# Mutating a minibinder against the Acinetobacter CdiI immunity domain

A tryptophan sits in a loop of our target, a CdiI immunity protein domain-containing protein from Acinetobacter, offering its broad aromatic ring to a 65-residue minibinder. All structures here are models, so every binding effect is a prediction rather than a measurement.

Target sequence: MIKPTKIIVKTYSQRHITASAIHALAQRFNLLYDHFMQDWEYEVADPNRIDEFIDAYLSNELNEDEKFALMETILQSFEESSKTLDSDQQWNTILQLLEDNLDIHATTICYWACGNSAYTLCWRITPDLRKIKLRNHLKITPK

Starting binder: EFEFIFSLSPDESPEELKKKLEKFIEENKVSPKELPEIIREIRKVHPSEEFYDAFREIKFKYFIQ

This is the structural model for those sequences.
Amino acid sequence: MIKPTKIIVKTYSQRHITASAIHALAQRFNLLYDHFMQDWEYEVADPNRIDEFIDAYLSNELNEDEKFALMETILQSFEESSKTLDSDQQWNTILQLLEDNLDIHATTICYWACGNSAYTLCWRITPDLRKIKLRNHLKITPK
Amino acid sequence: EFEFIFSLSPDESPEELKKKLEKFIEENKVSPKELPEIIREIRKVHPSEEFYDAFREIKFKYFIQ
Repeated sequence: MIKPTKIIVKTYSQRHITASAIHALAQRFNLLYDHFMQDWEYEVADPNRIDEFIDAYLSNELNEDEKFALMETILQSFEESSKTLDSDQQWNTILQLLEDNLDIHATTICYWACGNSAYTLCWRITPDLRKIKLRNHLKITPK
Repeated sequence: EFEFIFSLSPDESPEELKKKLEKFIEENKVSPKELPEIIREIRKVHPSEEFYDAFREIKFKYFIQ
């Protein structure tokens, strides 16, 4: 006999990148901002600057909107890198930051988790993000 | 894979574009990693900020929800 399991859904309001966060990060990292860039946080990703981005995230100098935007850039930077994610210490640090700060990053986790799509149609970081989404029963409400 | 892009009109509204894109995604089973590339190509025809909400709504419907 299978016992019923209580599932606690964690529901978060959808978070969006803000212009203030873009301006602050662009100034901090000397990055180009062009008002035609729709996907700025992904376009400025740089696998060679992951150490610098993580250090800034951990500095306690960023507000929540800046942390939200910078995490998107970090994840895109890992996706573009040739790093083997399995057992990478920086990658494990990022996964911990995501799961420890669901109030900031739930939208990001759900985006990169790639719904229920087969992994061959998704990003190489998707399996780890999907594990966090499913483990925490995340749900996003549109804002 | 970018067949939808050849059907775009510079005169269409954000709501009409959204409906076309939804139909295209469903009919062609667009993968999540393909969608950003498709939106980037659409933006070359529709660079105006008036289309940004339509793109956000599509991303939410198909990838975040």

That tryptophan is Trp123. At the start, the binder's third helix rests on its loop through Pro32 and Lys33, while Arg43 hydrogen-bonds to target Gln38. From the fourth helix and the tail, Arg56, Phe60 and Ile64 reach target residues including His16, Tyr111 and Ile140. Each trial mutates the running best, and mutations always refer to the binder.

## Trial 1: Lys33→Val + Pro47→Val

Lys33 lies against target Leu121, Cys122 and Trp123, while Pro47, in a loop, makes no lasting contact. If both become valine, binding is predicted to go down. No reliable binding arrangement emerges. Valine may be too short to replace lysine's long hydrocarbon stem, but either mutation could be responsible.

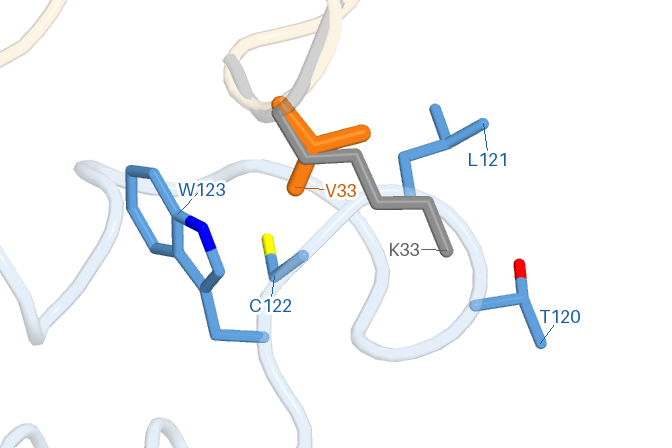
Lys33→Val beside target Thr120, Leu121, Cys122 and Trp123, with the old side chain gray, the new one orange and target residues blue. Only one of the repeated predictions is pictured each time, with dashes for its possible hydrogen bonds; the text goes by what most predictions agree on, which may be fewer bonds.

## Trial 2: Arg40→His

Arg40, in the third helix, has no consistent partner on the target. Swapped into the running best, histidine boosts predicted binding. His40 hydrogen-bonds to target Asp39 and leans on Glu43, and binder Lys33 gains hydrogen bonds to the backbone of target Thr120 and Leu121. A compact ring probably holds its hydrogen-bond donor near this acidic patch better than a long, flexible chain does. The mutation is carried forward.

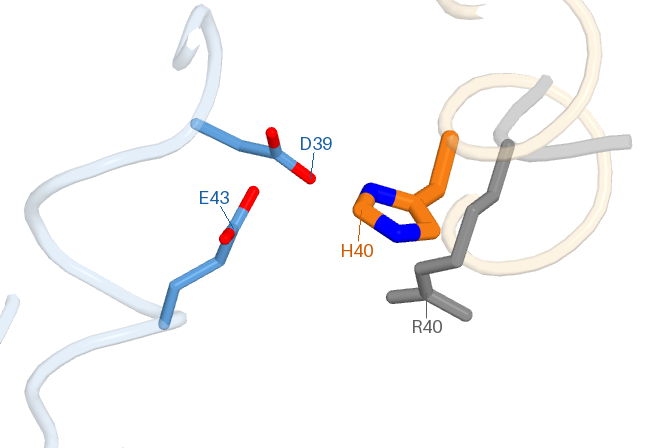
Arg40→His with target Asp39 and Glu43.

## Trial 3: Pro47→Val

In the running best, Pro47 just grazes target Phe36 and Gln38. Carrying valine here, the binder is greatly impaired in predicted binding. The model cannot place it with confidence. Such faint contacts hardly explain this; proline's rigidity may instead shape the loop between the third and fourth helices.

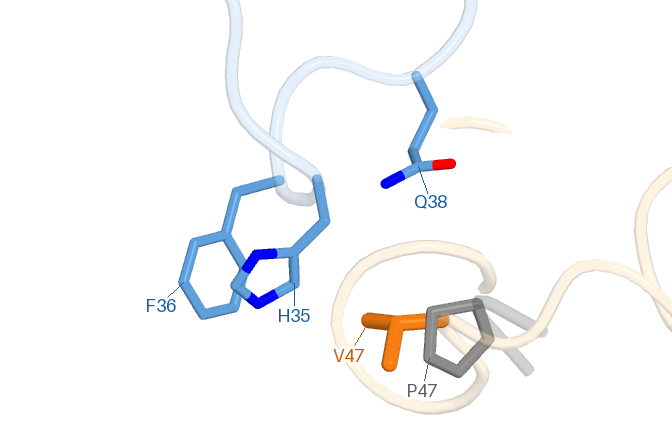
Pro47→Val near target His35, Phe36 and Gln38.

## Trial 4: Pro32→Ile + Lys59→Met

Pro32 nestles against target Cys114 and Ser117, and Lys59, in the fourth helix, rests on Tyr111. Taken together, the mutations appear to strongly disfavor modeled binding. Docking becomes uncertain. Branched isoleucine could crowd the target loop, or methionine could miss lysine's charge beside the aromatic ring.

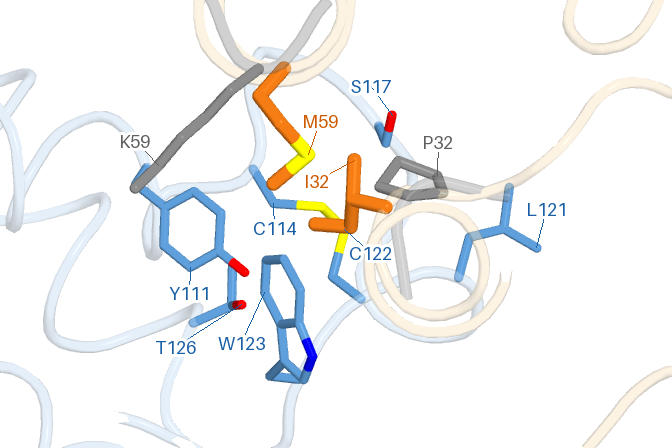
Pro32→Ile + Lys59→Met laid onto the earlier design's pose, with target residues including Tyr111, Cys114, Ser117 and Trp123.

## Trial 5: Arg56→Leu

Arg56 extends from the fourth helix to lie against target His16. If leucine takes its place, binding is expected to fall sharply. No convincing complex forms in the model. Leucine lacks arginine's reach and flat, polar tip, both plausibly useful against a histidine ring.

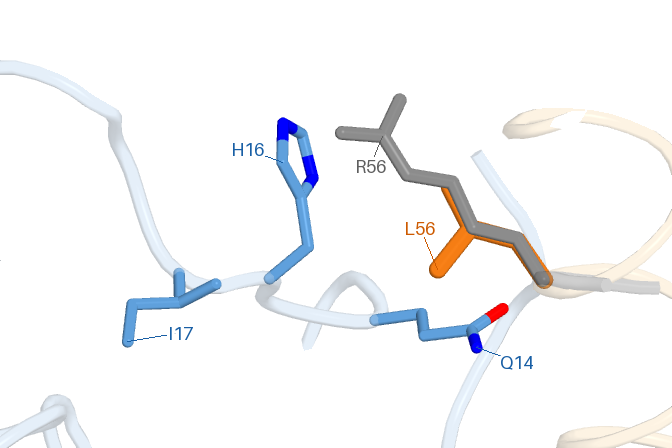
Arg56→Leu with target Gln14, His16 and Ile17.

## Trial 6: Gln65→Phe

Gln65, the binder's C-terminal residue, only brushes target Gly115 and Lys133. Swapped in here, phenylalanine severely impairs predicted binding. The binder's position becomes unclear, and the light contacts of the original glutamine do not tell us why.

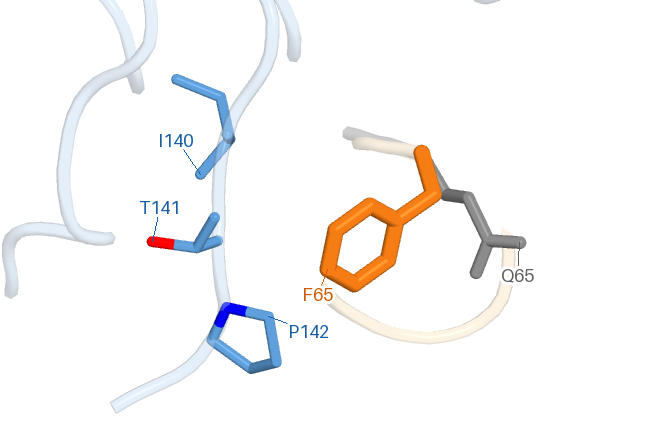
Gln65→Phe with target Ile140, Thr141 and Pro142.

## Trial 7: Pro47→Ser + Phe60→Tyr

Pro47 skims target Phe36 and Gln38, while Phe60 presses on Gln14, Ile140 and Pro142. Carrying both mutations, the binder is predicted to be much weaker than the running best. It finds no dependable placement. Tyrosine's hydroxyl may suit this largely nonpolar patch poorly, but losing Pro47 could be enough, as it is with valine.

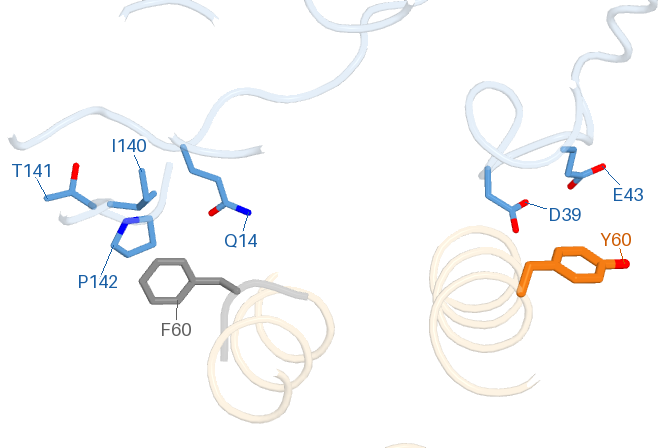
Phe60→Tyr laid onto the earlier design's pose, with target residues including Gln14, Ile140, Thr141 and Pro142.

## Trial 8: Lys59→Trp + Phe60→Leu

Lys59 covers target Tyr111, and its neighbor Phe60 meets Gln14, Ile140 and Pro142. Taken as a pair, these mutations appear highly unfavorable for predicted binding. The model offers no trustworthy complex. Tryptophan adds bulk while leucine gives up aromatic surface, and either could upset the fit of the fourth helix.

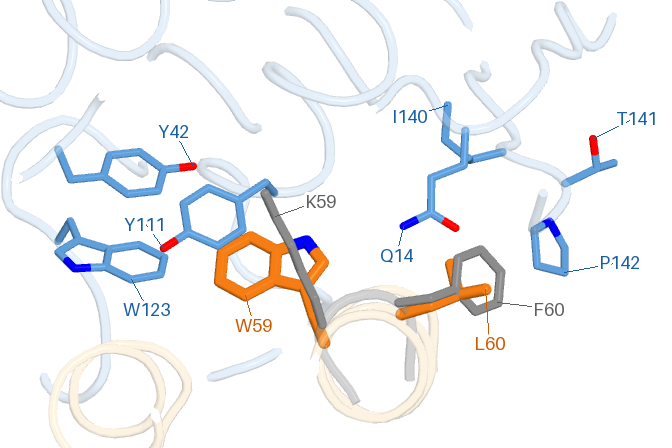
Lys59→Trp + Phe60→Leu laid onto the earlier design's pose, with target residues including Gln14, Tyr111, Ile140 and Pro142.

## Trial 9: His40→Lys

His40 hydrogen-bonds to target Asp39 and sits against Glu43. If it becomes lysine, computed binding drops steeply. The docking is no longer well defined. Since both lysine and arginine trail histidine here, ring shape and hydrogen-bond geometry seem to matter more than positive charge.

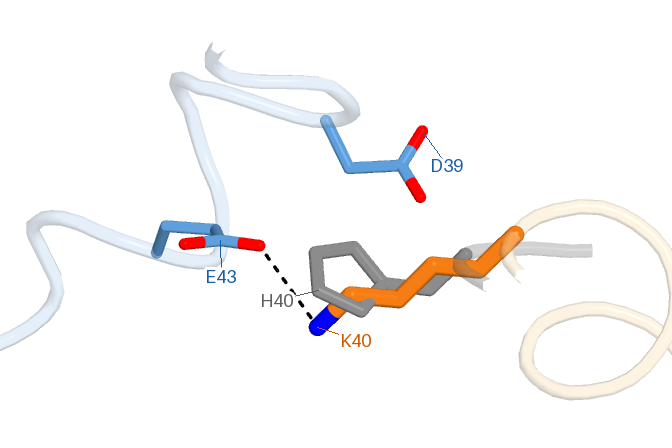
His40→Lys with target Asp39 and Glu43.

## Trial 10: Lys33→Gln + Ile64→Ala

Lys33 lines target Leu121, Cys122 and Trp123 and hydrogen-bonds to that loop's backbone. Ile64, in the tail, tucks against Gln14, Tyr111 and Ile140. Swapped into the running best, the pair badly impairs modeled binding. No clear arrangement remains. Both replacements offer less hydrocarbon surface, which may loosen either patch.

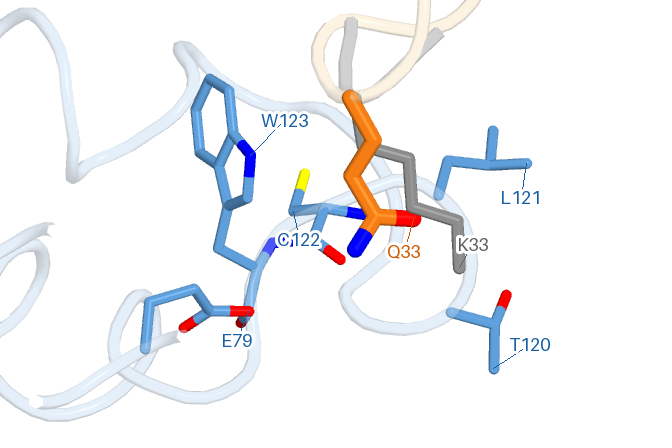
Lys33→Gln laid onto the earlier design's pose, with target Glu79, Thr120, Leu121, Cys122 and Trp123.

## Trial 11: Arg43→Lys + Tyr52→Leu

Arg43, in the third helix, and Tyr52, in the fourth, both lean on target Gln38. Carrying these mutations, the binder is improved in predicted binding. Lys43 stays on Gln38 and adds a salt bridge to target Asp39, while Leu52 has no persistent contact. The new charge pair is a plausible cause, though shedding tyrosine's bulk could also help. Both mutations are kept.

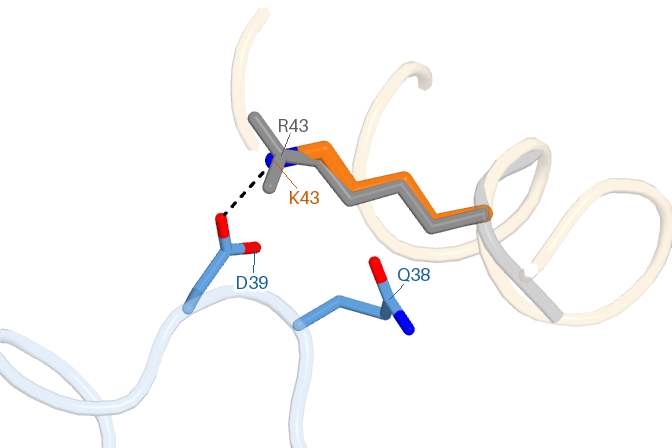
Arg43→Lys with target Gln38 and Asp39.

## Trial 12: Lys33→Asp + Pro36→Ile

Lys33 still runs along the target loop from Thr120 to Trp123, and Pro36, a helical turn away, also touches Trp123. Taken together, the mutations appear to disfavor predicted binding heavily. The model cannot settle on a complex. Short, negative aspartate seems a poor stand-in for lysine, but isoleucine may also fit badly.

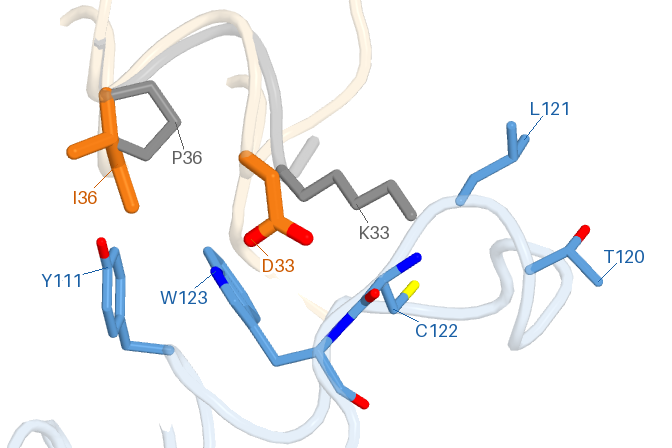
Lys33→Asp + Pro36→Ile laid onto the earlier design's pose, with target Tyr111, Thr120, Leu121, Cys122 and Trp123.

## Trial 13: Val30→Leu + Ile64→Val

Val30 sits in a loop without regular target contact, whereas Ile64 meets target Gln14, Tyr111 and Ile140. If both mutations are applied, binding is expected to go far down. The binder's placement turns unreliable. Valine, like alanine, may underfill the space at position 64, although Leu30 could instead disturb the binder's own packing.

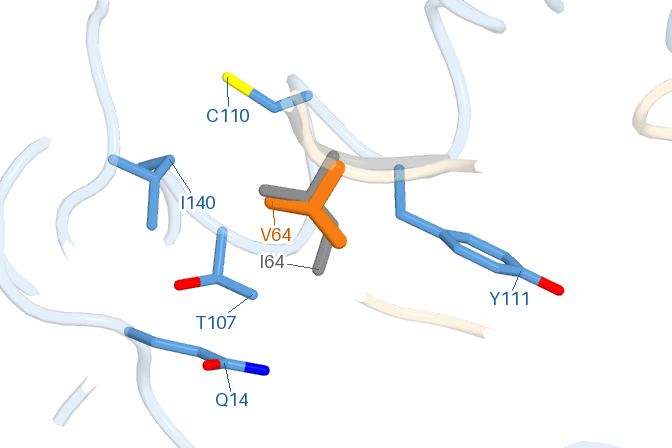
Ile64→Val with target Gln14, Thr107, Cys110, Tyr111 and Ile140.

## Trial 14: Arg56→Ala

Arg56 now hydrogen-bonds to target His16 as well as resting on it. Swapped into the running best, alanine greatly weakens predicted binding. No credible docking is found. Alanine favors helices and is too small to clash, so this result, like leucine's, suggests that arginine's interaction with His16 matters.

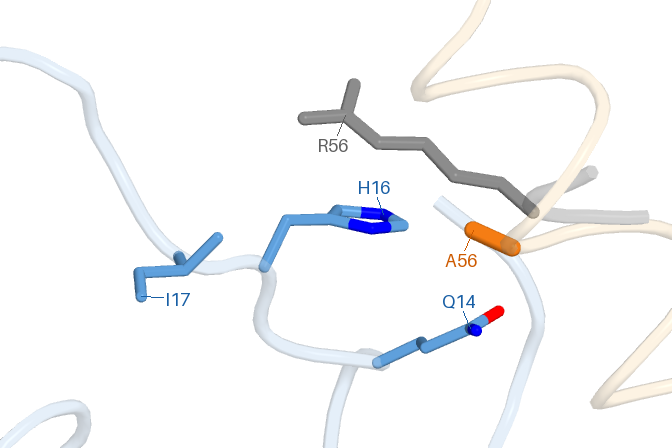
Arg56→Ala with target Gln14, His16 and Ile17.

## Trial 15: Pro32→Ala

Pro32 begins the third helix, against target Cys114 and Ser117. Carrying alanine, the binder is severely impaired in modeled binding. Its position on the target is left in doubt. Crowding cannot readily explain a smaller residue's effect, so proline's ring and fixed backbone may be what both alanine and isoleucine lack.

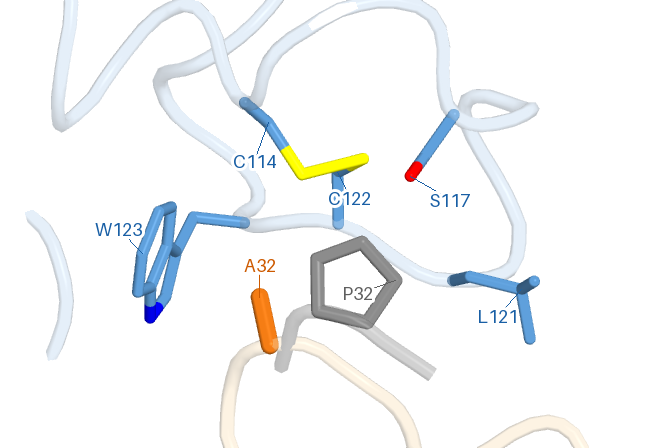
Pro32→Ala with target Cys114, Ser117, Leu121, Cys122 and Trp123.

## Trial 16: Leu35→Trp + Pro36→His

In the third helix, Leu35 makes no sustained target contact and Pro36 touches target Trp123. Taken as a pair, the mutations appear to strongly favor predicted binding. His36 nests among target Tyr42, Tyr111, Trp112 and Trp123 and hydrogen-bonds to Gln76 and Tyr111, while Trp35 merely grazes Tyr111.

Elsewhere, binder Pro32 reaches Trp123, Phe60 reaches Thr141, and the Arg56 backbone bonds to Gln14. Ser31 leaves target Leu121, and Lys33 loses its hydrogen bonds to that loop. Histidine, both aromatic and polar, probably suits this pocket, though neither mutation is tested alone. Both are kept.

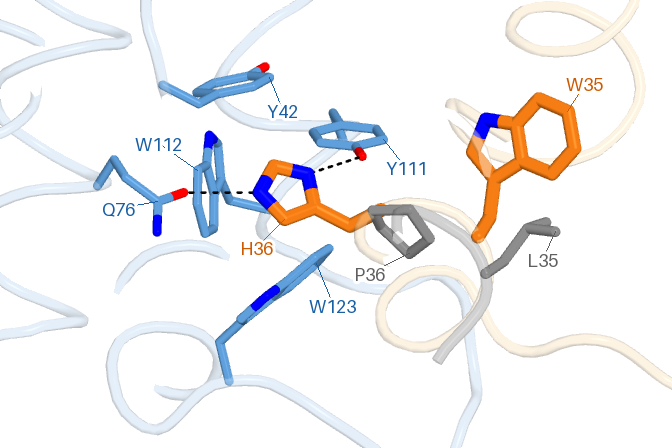
Leu35→Trp + Pro36→His with target Tyr42, Gln76, Tyr111, Trp112 and Trp123.

## The resulting design

The overall best carries Leu35→Trp + Pro36→His + Arg40→His + Arg43→Lys + Tyr52→Leu. It is predicted to bind far better than the start, with a confidently modeled interface.

Final binder: EFEFIFSLSPDESPEELKKKLEKFIEENKVSPKEWHEIIHEIKKVHPSEEFLDAFREIKFKYFIQ

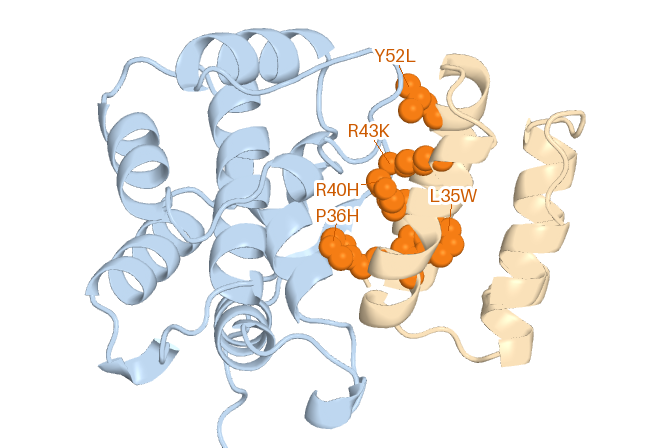
The final complex, with the target pale blue, the binder pale orange and side chains that differ from the start as orange spheres.

## What this target wants

Along the binder's third helix, the predictions favor proline at 32 against target Cys114 and Trp123, and a long lysine at 33 along the same loop. They favor histidine at 36, alongside Trp35, for the aromatic pocket and its hydrogen bonds. The acidic patch at target Asp39 and Glu43 is best served by a compact histidine at 40 and, alongside Leu52, lysine at 43.

In the fourth helix and tail, they favor arginine at 56 for target His16, Lys59 and Phe63 over Tyr111, and full-sized hydrophobic side chains, Phe60 and Ile64, around Ile140. Support for positions 33, 59, 60 and 64 is less direct, since they change only in pairs, and Phe63 is never varied.

The predictions argue against replacing Pro32, shortening Arg56 or putting a long, flexible cation at 40. They also disfavor valine at 47 and phenylalanine at 65, even though the original residues there make little contact with the target.